# Side-chain substitutions at a nanobody interface

The target is a periplasmic heavy metal sensor from Chitinophagaceae.

Target sequence: MKKIFYILLFTFSLSSVSFAQEDDDPGGKLRDKMIEFIQDRLGLSKAEAQKFQPVFLDYLKDMRNTKQQFKGDKLILQQKIVDLRIRYRDQFKPIIGEKRSNAVFQHERDFVEKAIQERNDRLQNRQQEGRANKKTGLLQ

Starting nanobody, numbered sequentially along the chain: QLQLVESGGGLVQAGGSMRLSCAASRNDSRMYIGWHRQAPGKQRELVAKIFETTPTYADSVKGRFTISRDNTKNTVYLQMNSLKVEDTAVYYCAASDFLSVDPYWGQGTQVTVSS

Here is the predicted structure of the unmutated complex.
Amino acid sequence: MKKIFYILLFTFSLSSVSFAQEDDDPGGKLRDKMIEFIQDRLGLSKAEAQKFQPVFLDYLKDMRNTKQQFKGDKLILQQKIVDLRIRYRDQFKPIIGEKRSNAVFQHERDFVEKAIQERNDRLQNRQQEGRANKKTGLLQ
Amino acid sequence: QLQLVESGGGLVQAGGSMRLSCAASRNDSRMYIGWHRQAPGKQRELVAKIFETTPTYADSVKGRFTISRDNTKNTVYLQMNSLKVEDTAVYYCAASDFLSVDPYWGQGTQVTVSS
């Protein structure tokens, strides 16, 4: 159990983008929630949010393509992810300013961490309910 | 089922203040809870919402309205100051789980701002 915890913590940044990818999110519902979360945390005005959203969607598309292209070499993939994020930070700056642009990817990471925790809590609650039902032997 | 019950609406003069309350039947972790309003002949619009400790406001109410949460009472408040006639609407409490897109809606409470 402790080994699994360390592995999950170590892979958060890589799996966090996969968690929000289109293949795992039919209809883009999680993607839309992530964008809403980031916009809220950055305190964007309506006008800023309308300009930010399409650029962030392009970033997610490029991130998906980068992960697919370099999935066979984890070190090169990490380098390409950093390069990609720097390029998009520069694109966010004229829309939301430098200070908020520097915070975008931390809020992305925060969203994914919360979403993974919610998924894990749902799984643990389901397992605990099943275990409790077996232990009590309720046949009613 | 999550149930939301609004209270605190009524009649108030322009420039006045009013506080709305939204009581939730349960307080599930990681929920967006907030307020929308619908004026006669207009579409329902977001007024304010809160997630954990982070509030978000419509531009039209920034600086005048404050949303807050009391987790011990499963209640969210909307403090409305410097009310304008344009704030007249039915105010709806809405809530959605962090990963869900389908909101639960309250029944609505009328707020009328008279000149």
């Amino acid at each position: 159990m402790k080994k699994i915890f360390y592995i999950l913590l170590f892979t958060f940044s890589l799996s966090s983008v996969s968690f929000a990818q289109e293949d795992d999110d039919p209809g883009g519902k999680l993607r839309d929630k992530m964008i809403e979360f980031i916009q809220d945390r950055l305190g964007l005005s309506k006008a800023e949010a309308q300009k930010f959203q399409p650029v962030f969607l392009d970033y997610l598309k490029d991130m998906r393509n980068t992960k697919q292209q370099f999935k066979g070499d984890k070190l090169i993939l990490q380098q390409k992810i950093v390069d990609l994020r720097i390029r998009y930070r520069d694109q966010f700056k004229p829309i939301i300013g430098e200070k908020r642009s520097n915070a975008v990817f931390q809020h992305e990471r925060d969203f994914v961490e919360k979403a993974i925790q919610e998924r894990n809590d749902r799984l643990q609650n389901r397992q605990q309910e099943g275990r409790a039902n077996k232990k009590t032997g309720l046949l009613q | 089922q999550l149930q939301l019950v609004e209270s605190g609406g009524g009649l108030v003069q322009a420039g006045g203040s009013m506080r709305l309350s939204c009581a939730a039947s349960r307080n599930d972790s990681r929920m967006y809870i907030g307020w929308h309003r619908q004026a006669p002949g207009k579409q329902r619009e977001l007024v304010a919402k809160i997630f954990e400790t982070t509030p978000t406001y419509a531009d039209s109410v920034k600086g005048r309205f404050t949303i807050s949460r009391d987790n011990t009472k499963n209640t969210v408040y909307l403090q409305m100051n410097s009310l304008k006639v344009e704030d007249t609407a039915v105010y709806y409490c809405a809530a959605s789980d962090f990963l869900s897109v389908d909101p639960y809606w309250g029944q609505g409470t009328q707020v009328t701002v008279s000149s």

All structures and binding outcomes here are computational predictions, and none has been measured.

## CDR1, CDR3 and the target helices

The first mutant, R30K/D97R, outperformed the starting design in silico by a wide margin and became the running best. In CDR3, Asp97 had only grazed target Lys33, whereas Arg97 formed a salt bridge with target Glu118, despite lying near the target's positive Arg122. In CDR1, Lys30 kept the bridge to target Asp121 but gave up Arg30's contacts with Glu118. Binder Leu99 also gained packing against target Leu30 and Lys33. The new charge pairing may have helped, but neither substitution was tested alone.

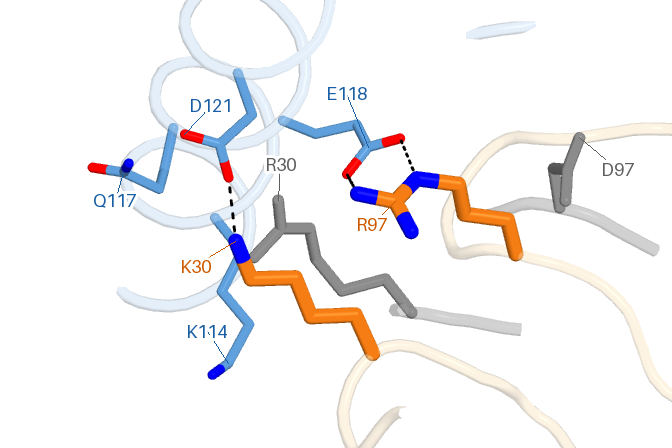
R30K/D97R near target Lys114, Gln117, Glu118 and Asp121, with old side chains in gray, new ones in orange and target residues in blue. Only one of the repeated predictions is pictured each time, with dashes for its possible hydrogen bonds; the text counts only contacts that most of the models share.

With F98W/S100E, the modelled interface deteriorated sharply. Binder Phe98 had nestled against target Phe37, Phe111, Lys114, Ala115 and Glu118, and Ser100 had made a backbone hydrogen bond to target Lys33. The mutant could not be placed reliably, so its contacts are unknown. Tryptophan may have been too large for this partly hydrophobic patch, or glutamate poorly suited to its edge.

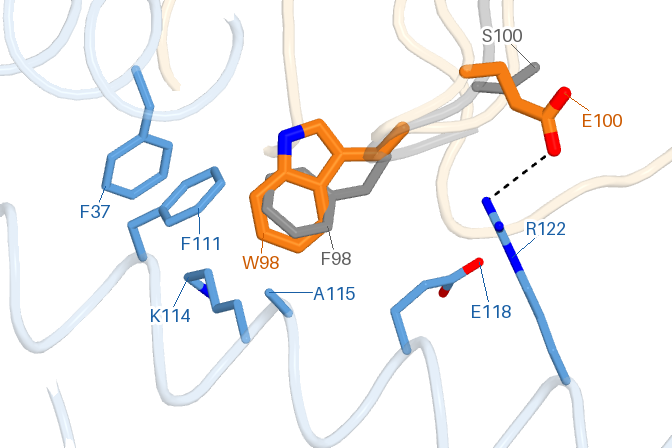
F98W/S100E with target Phe37, Phe111, Lys114, Ala115, Glu118 and Arg122.

S96R/F98L was expected to be a stronger binder, and both substitutions were carried forward. Binder Ser96 had lacked a steady partner, while Arg96 bridged to target Glu36 and lay against Lys33 despite their like charges. The smaller Leu98 still touched target Phe37, Phe111 and Lys114, and both it and Leu99 made backbone hydrogen bonds to target Glu118. Binder Ser100 gained a hydrogen bond to target Arg122, although Leu99 lost its packing against Leu30 and Lys33. Together, the changes seem to have seated CDR3 more favorably.

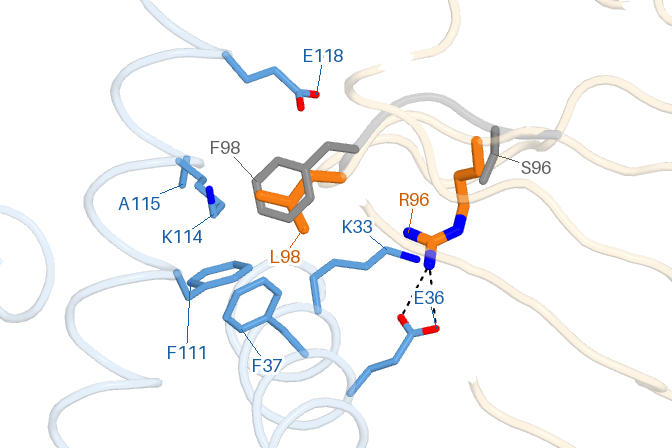
S96R/F98L with target Lys33, Glu36, Phe37, Phe111, Lys114 and Glu118.

## Around target Glu36 and Asp40

The predicted effect of K30L/K49R was strongly negative. In the running best, Lys30 only brushed target Gln117, but Lys49 in CDR2 bridged to both Glu36 and Asp40 of the target. Neither replacement found a steady contact. The nanobody shifted, bringing its Phe51 against Glu36 and Asp40 and breaking the bridge from its Glu52 to target Lys114. Arginine preserved the charge at position 49, so the reach and shape of lysine may matter too.

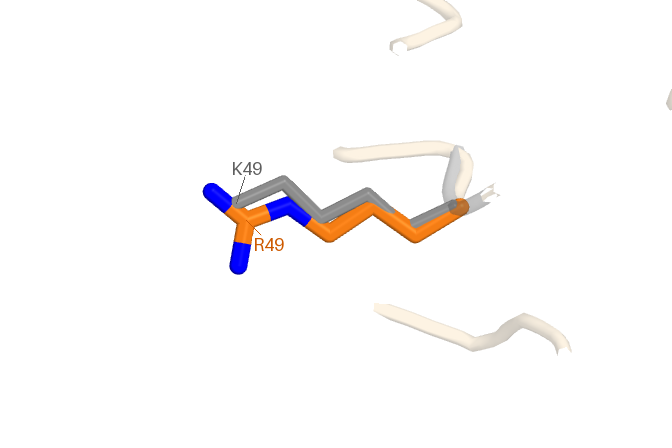
K49R, with the old binder laid onto the new pose and no target residue near enough to be drawn.

R96D/V101E underperformed badly in silico. Binder Glu101 gained a salt bridge to target Lys29, which Val101 had scarcely reached, but Asp96 lost the arginine's contacts with target Lys33 and Glu36. Hydrogen bonds from binder Thr56 to target Asp40 and from binder Ser100 to target Arg122 also disappeared. Reversing a charge that had faced Glu36 plausibly cost more than the new bridge returned.

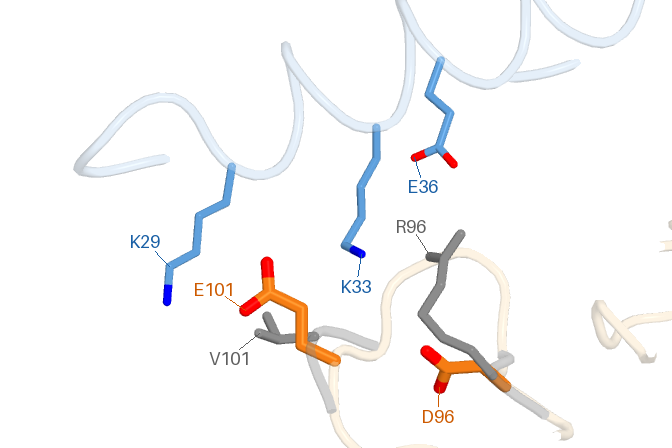
R96D/V101E with target Lys29, Lys33 and Glu36.

## CDR3 and the surface around target Phe37

Y32F/L98F made the modelled interaction much weaker. Binder residue 32, in CDR1, touched the target only lightly with or without its hydroxyl. The restored Phe98 added target Ala115 to its packing, and Leu99 regained target Leu30, but both lost their backbone hydrogen bonds to target Glu118. Leucine may permit a better loop geometry than the larger ring does, though Y32F could share the blame.

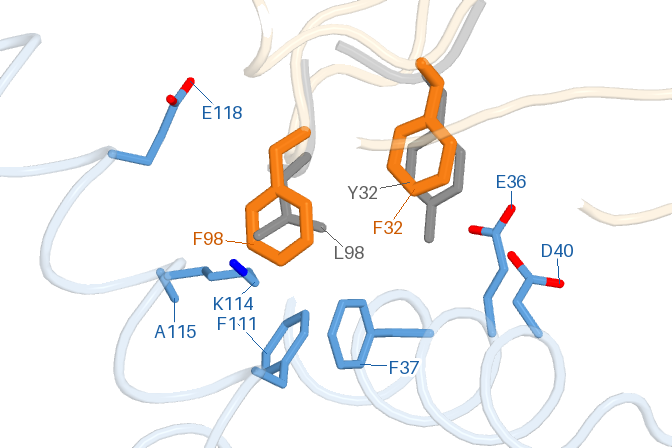
Y32F/L98F with target Phe37, Asp40, Phe111, Lys114, Ala115 and Glu118.

R97G/V101D left predicted binding about the same and was not kept. Gly97 lost most of the contact that Arg97 had made with target Glu118, while Asp101 formed salt bridges with target Lys29 and Lys33, which valine had only skimmed. An acid suits that pair of lysines, so a gain there may have offset a loss at position 97.

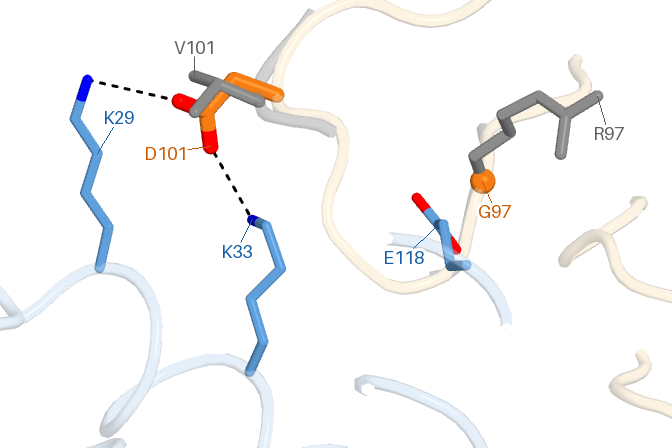
R97G/V101D with target Lys29, Lys33 and Glu118.

L98R/V101Q was expected to be a far weaker binder. No dependable arrangement of the complex emerged. Binder Val101 had contributed little contact, whereas Leu98 had rested against target Phe37, Phe111 and Lys114. The likelier problem was therefore placing a positive charge beside two aromatic rings and a lysine.

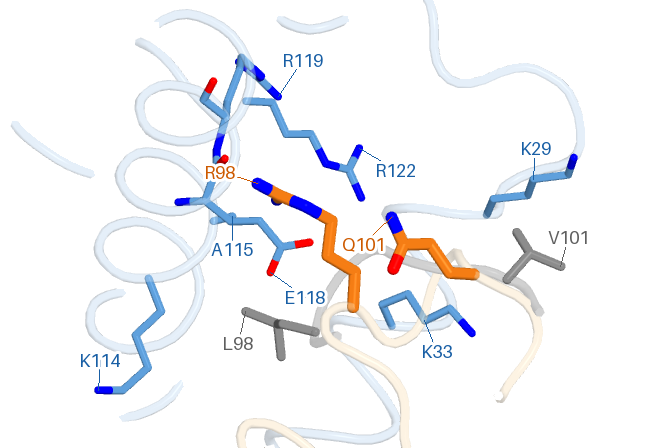
L98R/V101Q laid onto the earlier design's pose, with target Lys29, Lys33, Lys114, Glu118, Arg119 and Arg122.

## CDR2 and the flanks of CDR3

For E52V/T54R, the predicted effect was large and negative. In CDR2, Glu52 had bridged to target Arg41 and Lys114, and Thr54 had hydrogen-bonded to Arg41. The mutant's placement was uncertain, but removing an acid and adding a base beside these positive residues probably turned attraction into repulsion.

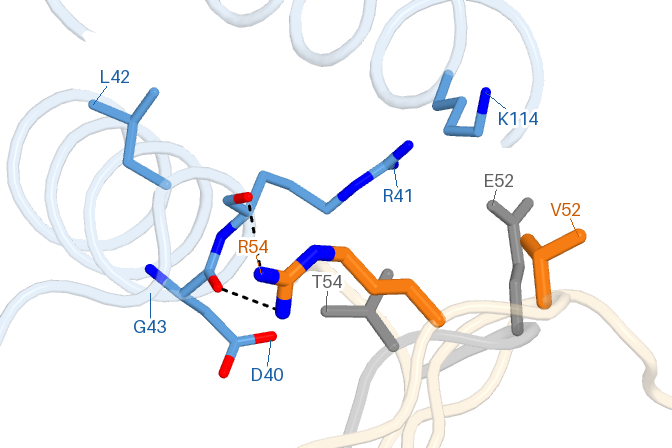
E52V/T54R with target Asp40, Arg41, Leu42, Gly43 and Lys114.

R97K/V101W performed on a par with the running best in silico and did not replace it. Binder Lys97 lay against target Glu118 as arginine had, and Trp101 spread across target Lys29, Asp32 and Lys33. The extra contact brought no evident net benefit, perhaps because such a charged surface offers an aromatic ring little hydrophobic burial.

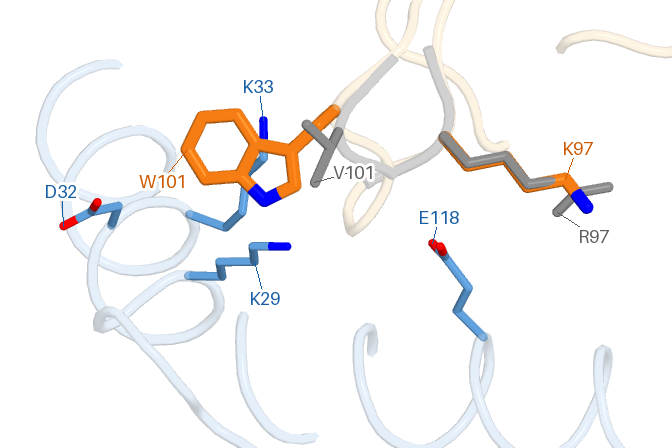
R97K/V101W with target Lys29, Asp32, Lys33 and Glu118.

The modelled interface deteriorated severely with K49Y/S100Y. Binder Lys49 had paired with target Glu36 and Asp40, and Ser100 had hydrogen-bonded to target Lys33 and Arg122. The new contacts could not be established. A neutral tyrosine cannot replace lysine's salt bridges, however, and a ring at position 100 may have crowded CDR3.

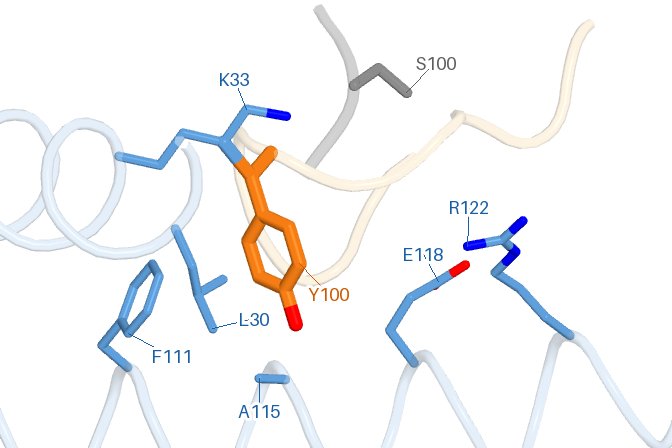
S100Y with target Leu30, Lys33, Phe111, Ala115, Glu118 and Arg122.

F51S/L99I fell far short of the running best in silico. Binder Phe51 had leaned on target Phe37 and Lys114, and Leu99 on target Phe111, Ala115 and Glu118. Without a trustworthy model of the mutant, the explanation is tentative: serine would leave a gap where the ring had been, and isoleucine, which branches closer to the backbone, might not fit where leucine did.

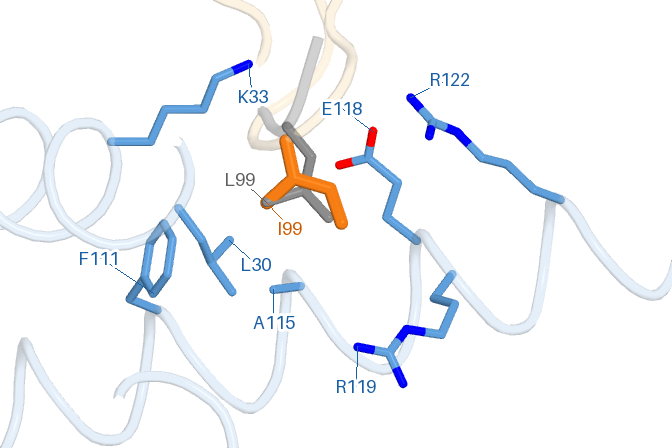
L99I with target Leu30, Lys33, Phe111, Ala115, Glu118 and Arg122.

With R97K/L99G, the modelled interaction became far weaker, and no clear binding position was found. Binder Lys97 had been tolerated alongside V101W, preserving the contact with target Glu118, which points to L99G as the more probable cause. Glycine removed the side chain that had covered target Phe111 and Ala115, and may also have loosened the loop.

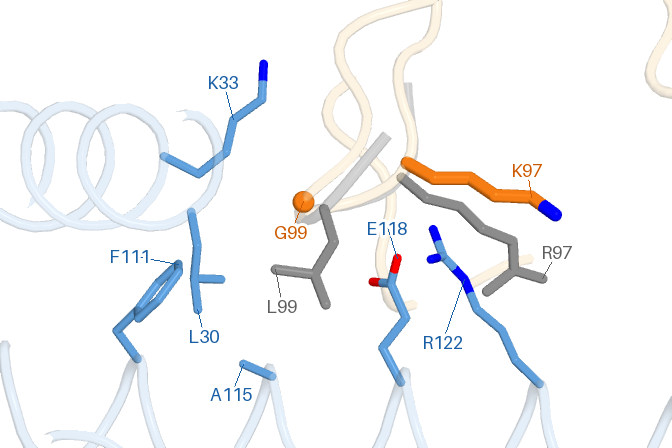
R97K/L99G laid onto the earlier design's pose, with target Leu30, Lys33, Phe111, Ala115, Glu118 and Arg122.

## The rim and center of the interface

T56R/V101D improved the modelled interface and became the running best. In CDR2, Thr56 had touched and hydrogen-bonded to target Asp40. The longer Arg56 formed a salt bridge with that acid, lay along target Gly43 and hydrogen-bonded to the backbone of target Gln39 and Leu44. Arginine suits such a site, where a helix ends and can leave carbonyl groups exposed. Binder Asp101 again bridged to target Lys29 and Lys33, while Ser100 lost its hydrogen bond to target Arg122. Either substitution, or both, could account for the gain.

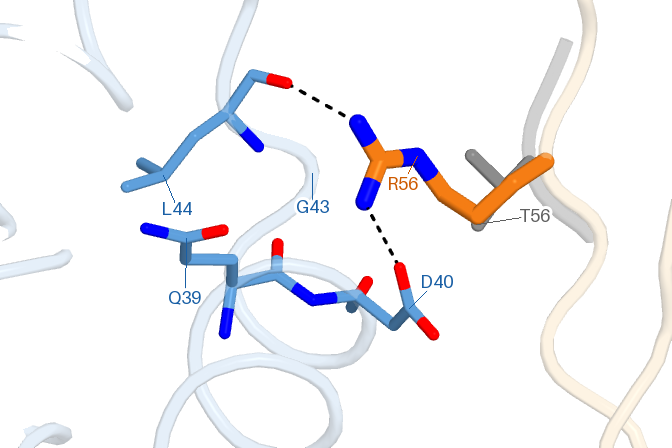
T56R with target Gln39, Asp40, Gly43 and Leu44.

K30Y/L98Q was predicted to bind much more weakly. In the running best, Lys30 bridged to target Asp121 and Leu98 sat against target Phe111 and Lys114. The mutant's geometry was too uncertain to interpret, but losing a charge pair and putting a polar amide on a hydrophobic patch could both have hurt.

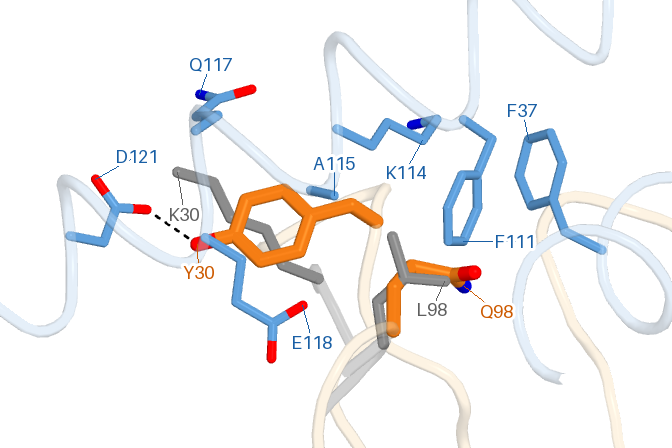
K30Y/L98Q with target Phe37, Phe111, Lys114, Gln117, Glu118 and Asp121.

R56Y/S100N underperformed in silico. Binder Tyr56 still touched target Asp40 but lacked arginine's salt bridge and its bonds to the target backbone. Asn100 hydrogen-bonded to target Arg122, and binder Thr54, Arg97 and Asp101 gained contacts with target Arg41, Glu118 and Lys29, respectively. Against this, binder Tyr32 lost a hydrogen bond to Asp40, and Leu98 and Leu99 lost their backbone bonds to Glu118. The losses apparently outweighed the gains.

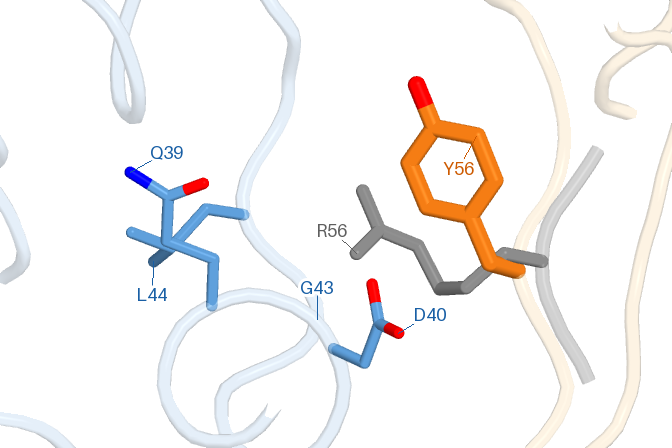
R56Y with target Gln39, Asp40, Gly43 and Leu44.

## The whole interface

The best design overall carried R30K/T56R/S96R/D97R/F98L/V101D and was expected to be a far stronger binder than the start, with a confidently predicted interface.

Final sequence: QLQLVESGGGLVQAGGSMRLSCAASRNDSKMYIGWHRQAPGKQRELVAKIFETTPRYADSVKGRFTISRDNTKNTVYLQMNSLKVEDTAVYYCAARRLLSDDPYWGQGTQVTVSS

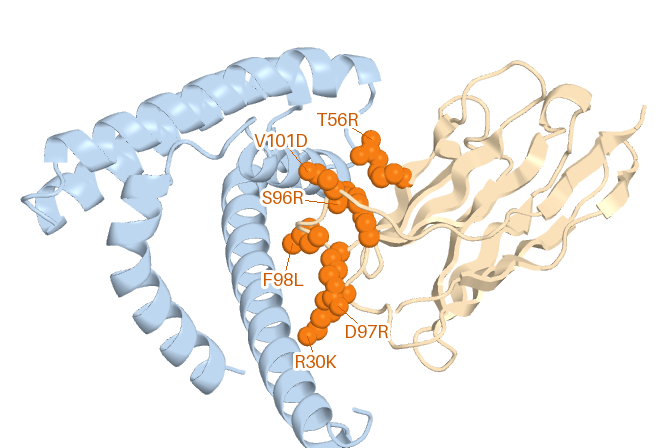
The final complex, with the target in pale blue, the binder in pale orange and side chains that differ from the start as orange spheres.

The predictions favor a compact hydrophobic center surrounded by matched charges, although the paired substitutions make each position's role an inference. At the center, binder Phe51, Leu98 and Leu99 together covered target Phe37, Phe111, Lys114 and Ala115, and both leucines made backbone hydrogen bonds to target Glu118.

Around that center, the models favor positive binder residues facing target acids: Lys49 at Glu36 and Asp40, Arg56 at Asp40 and the nearby backbone, Arg96 at Glu36, and Lys30 at Asp121. Binder acids suit the target's basic patches, with Glu52 at Arg41 and Lys114, and Asp101 at Lys29 and Lys33. Binder positions 97 and 101 appeared the most tolerant of change.

The predictions argue against aromatic, polar or charged side chains at binder position 98, against shrinking Phe51 or Leu99, and against removing or reversing the charges at 49, 52, 56 and 96. They also suggest keeping Tyr32 and Ser100, and treating even conservative swaps such as K49R and L99I with caution, since every mutant that made these changes was predicted to bind more weakly.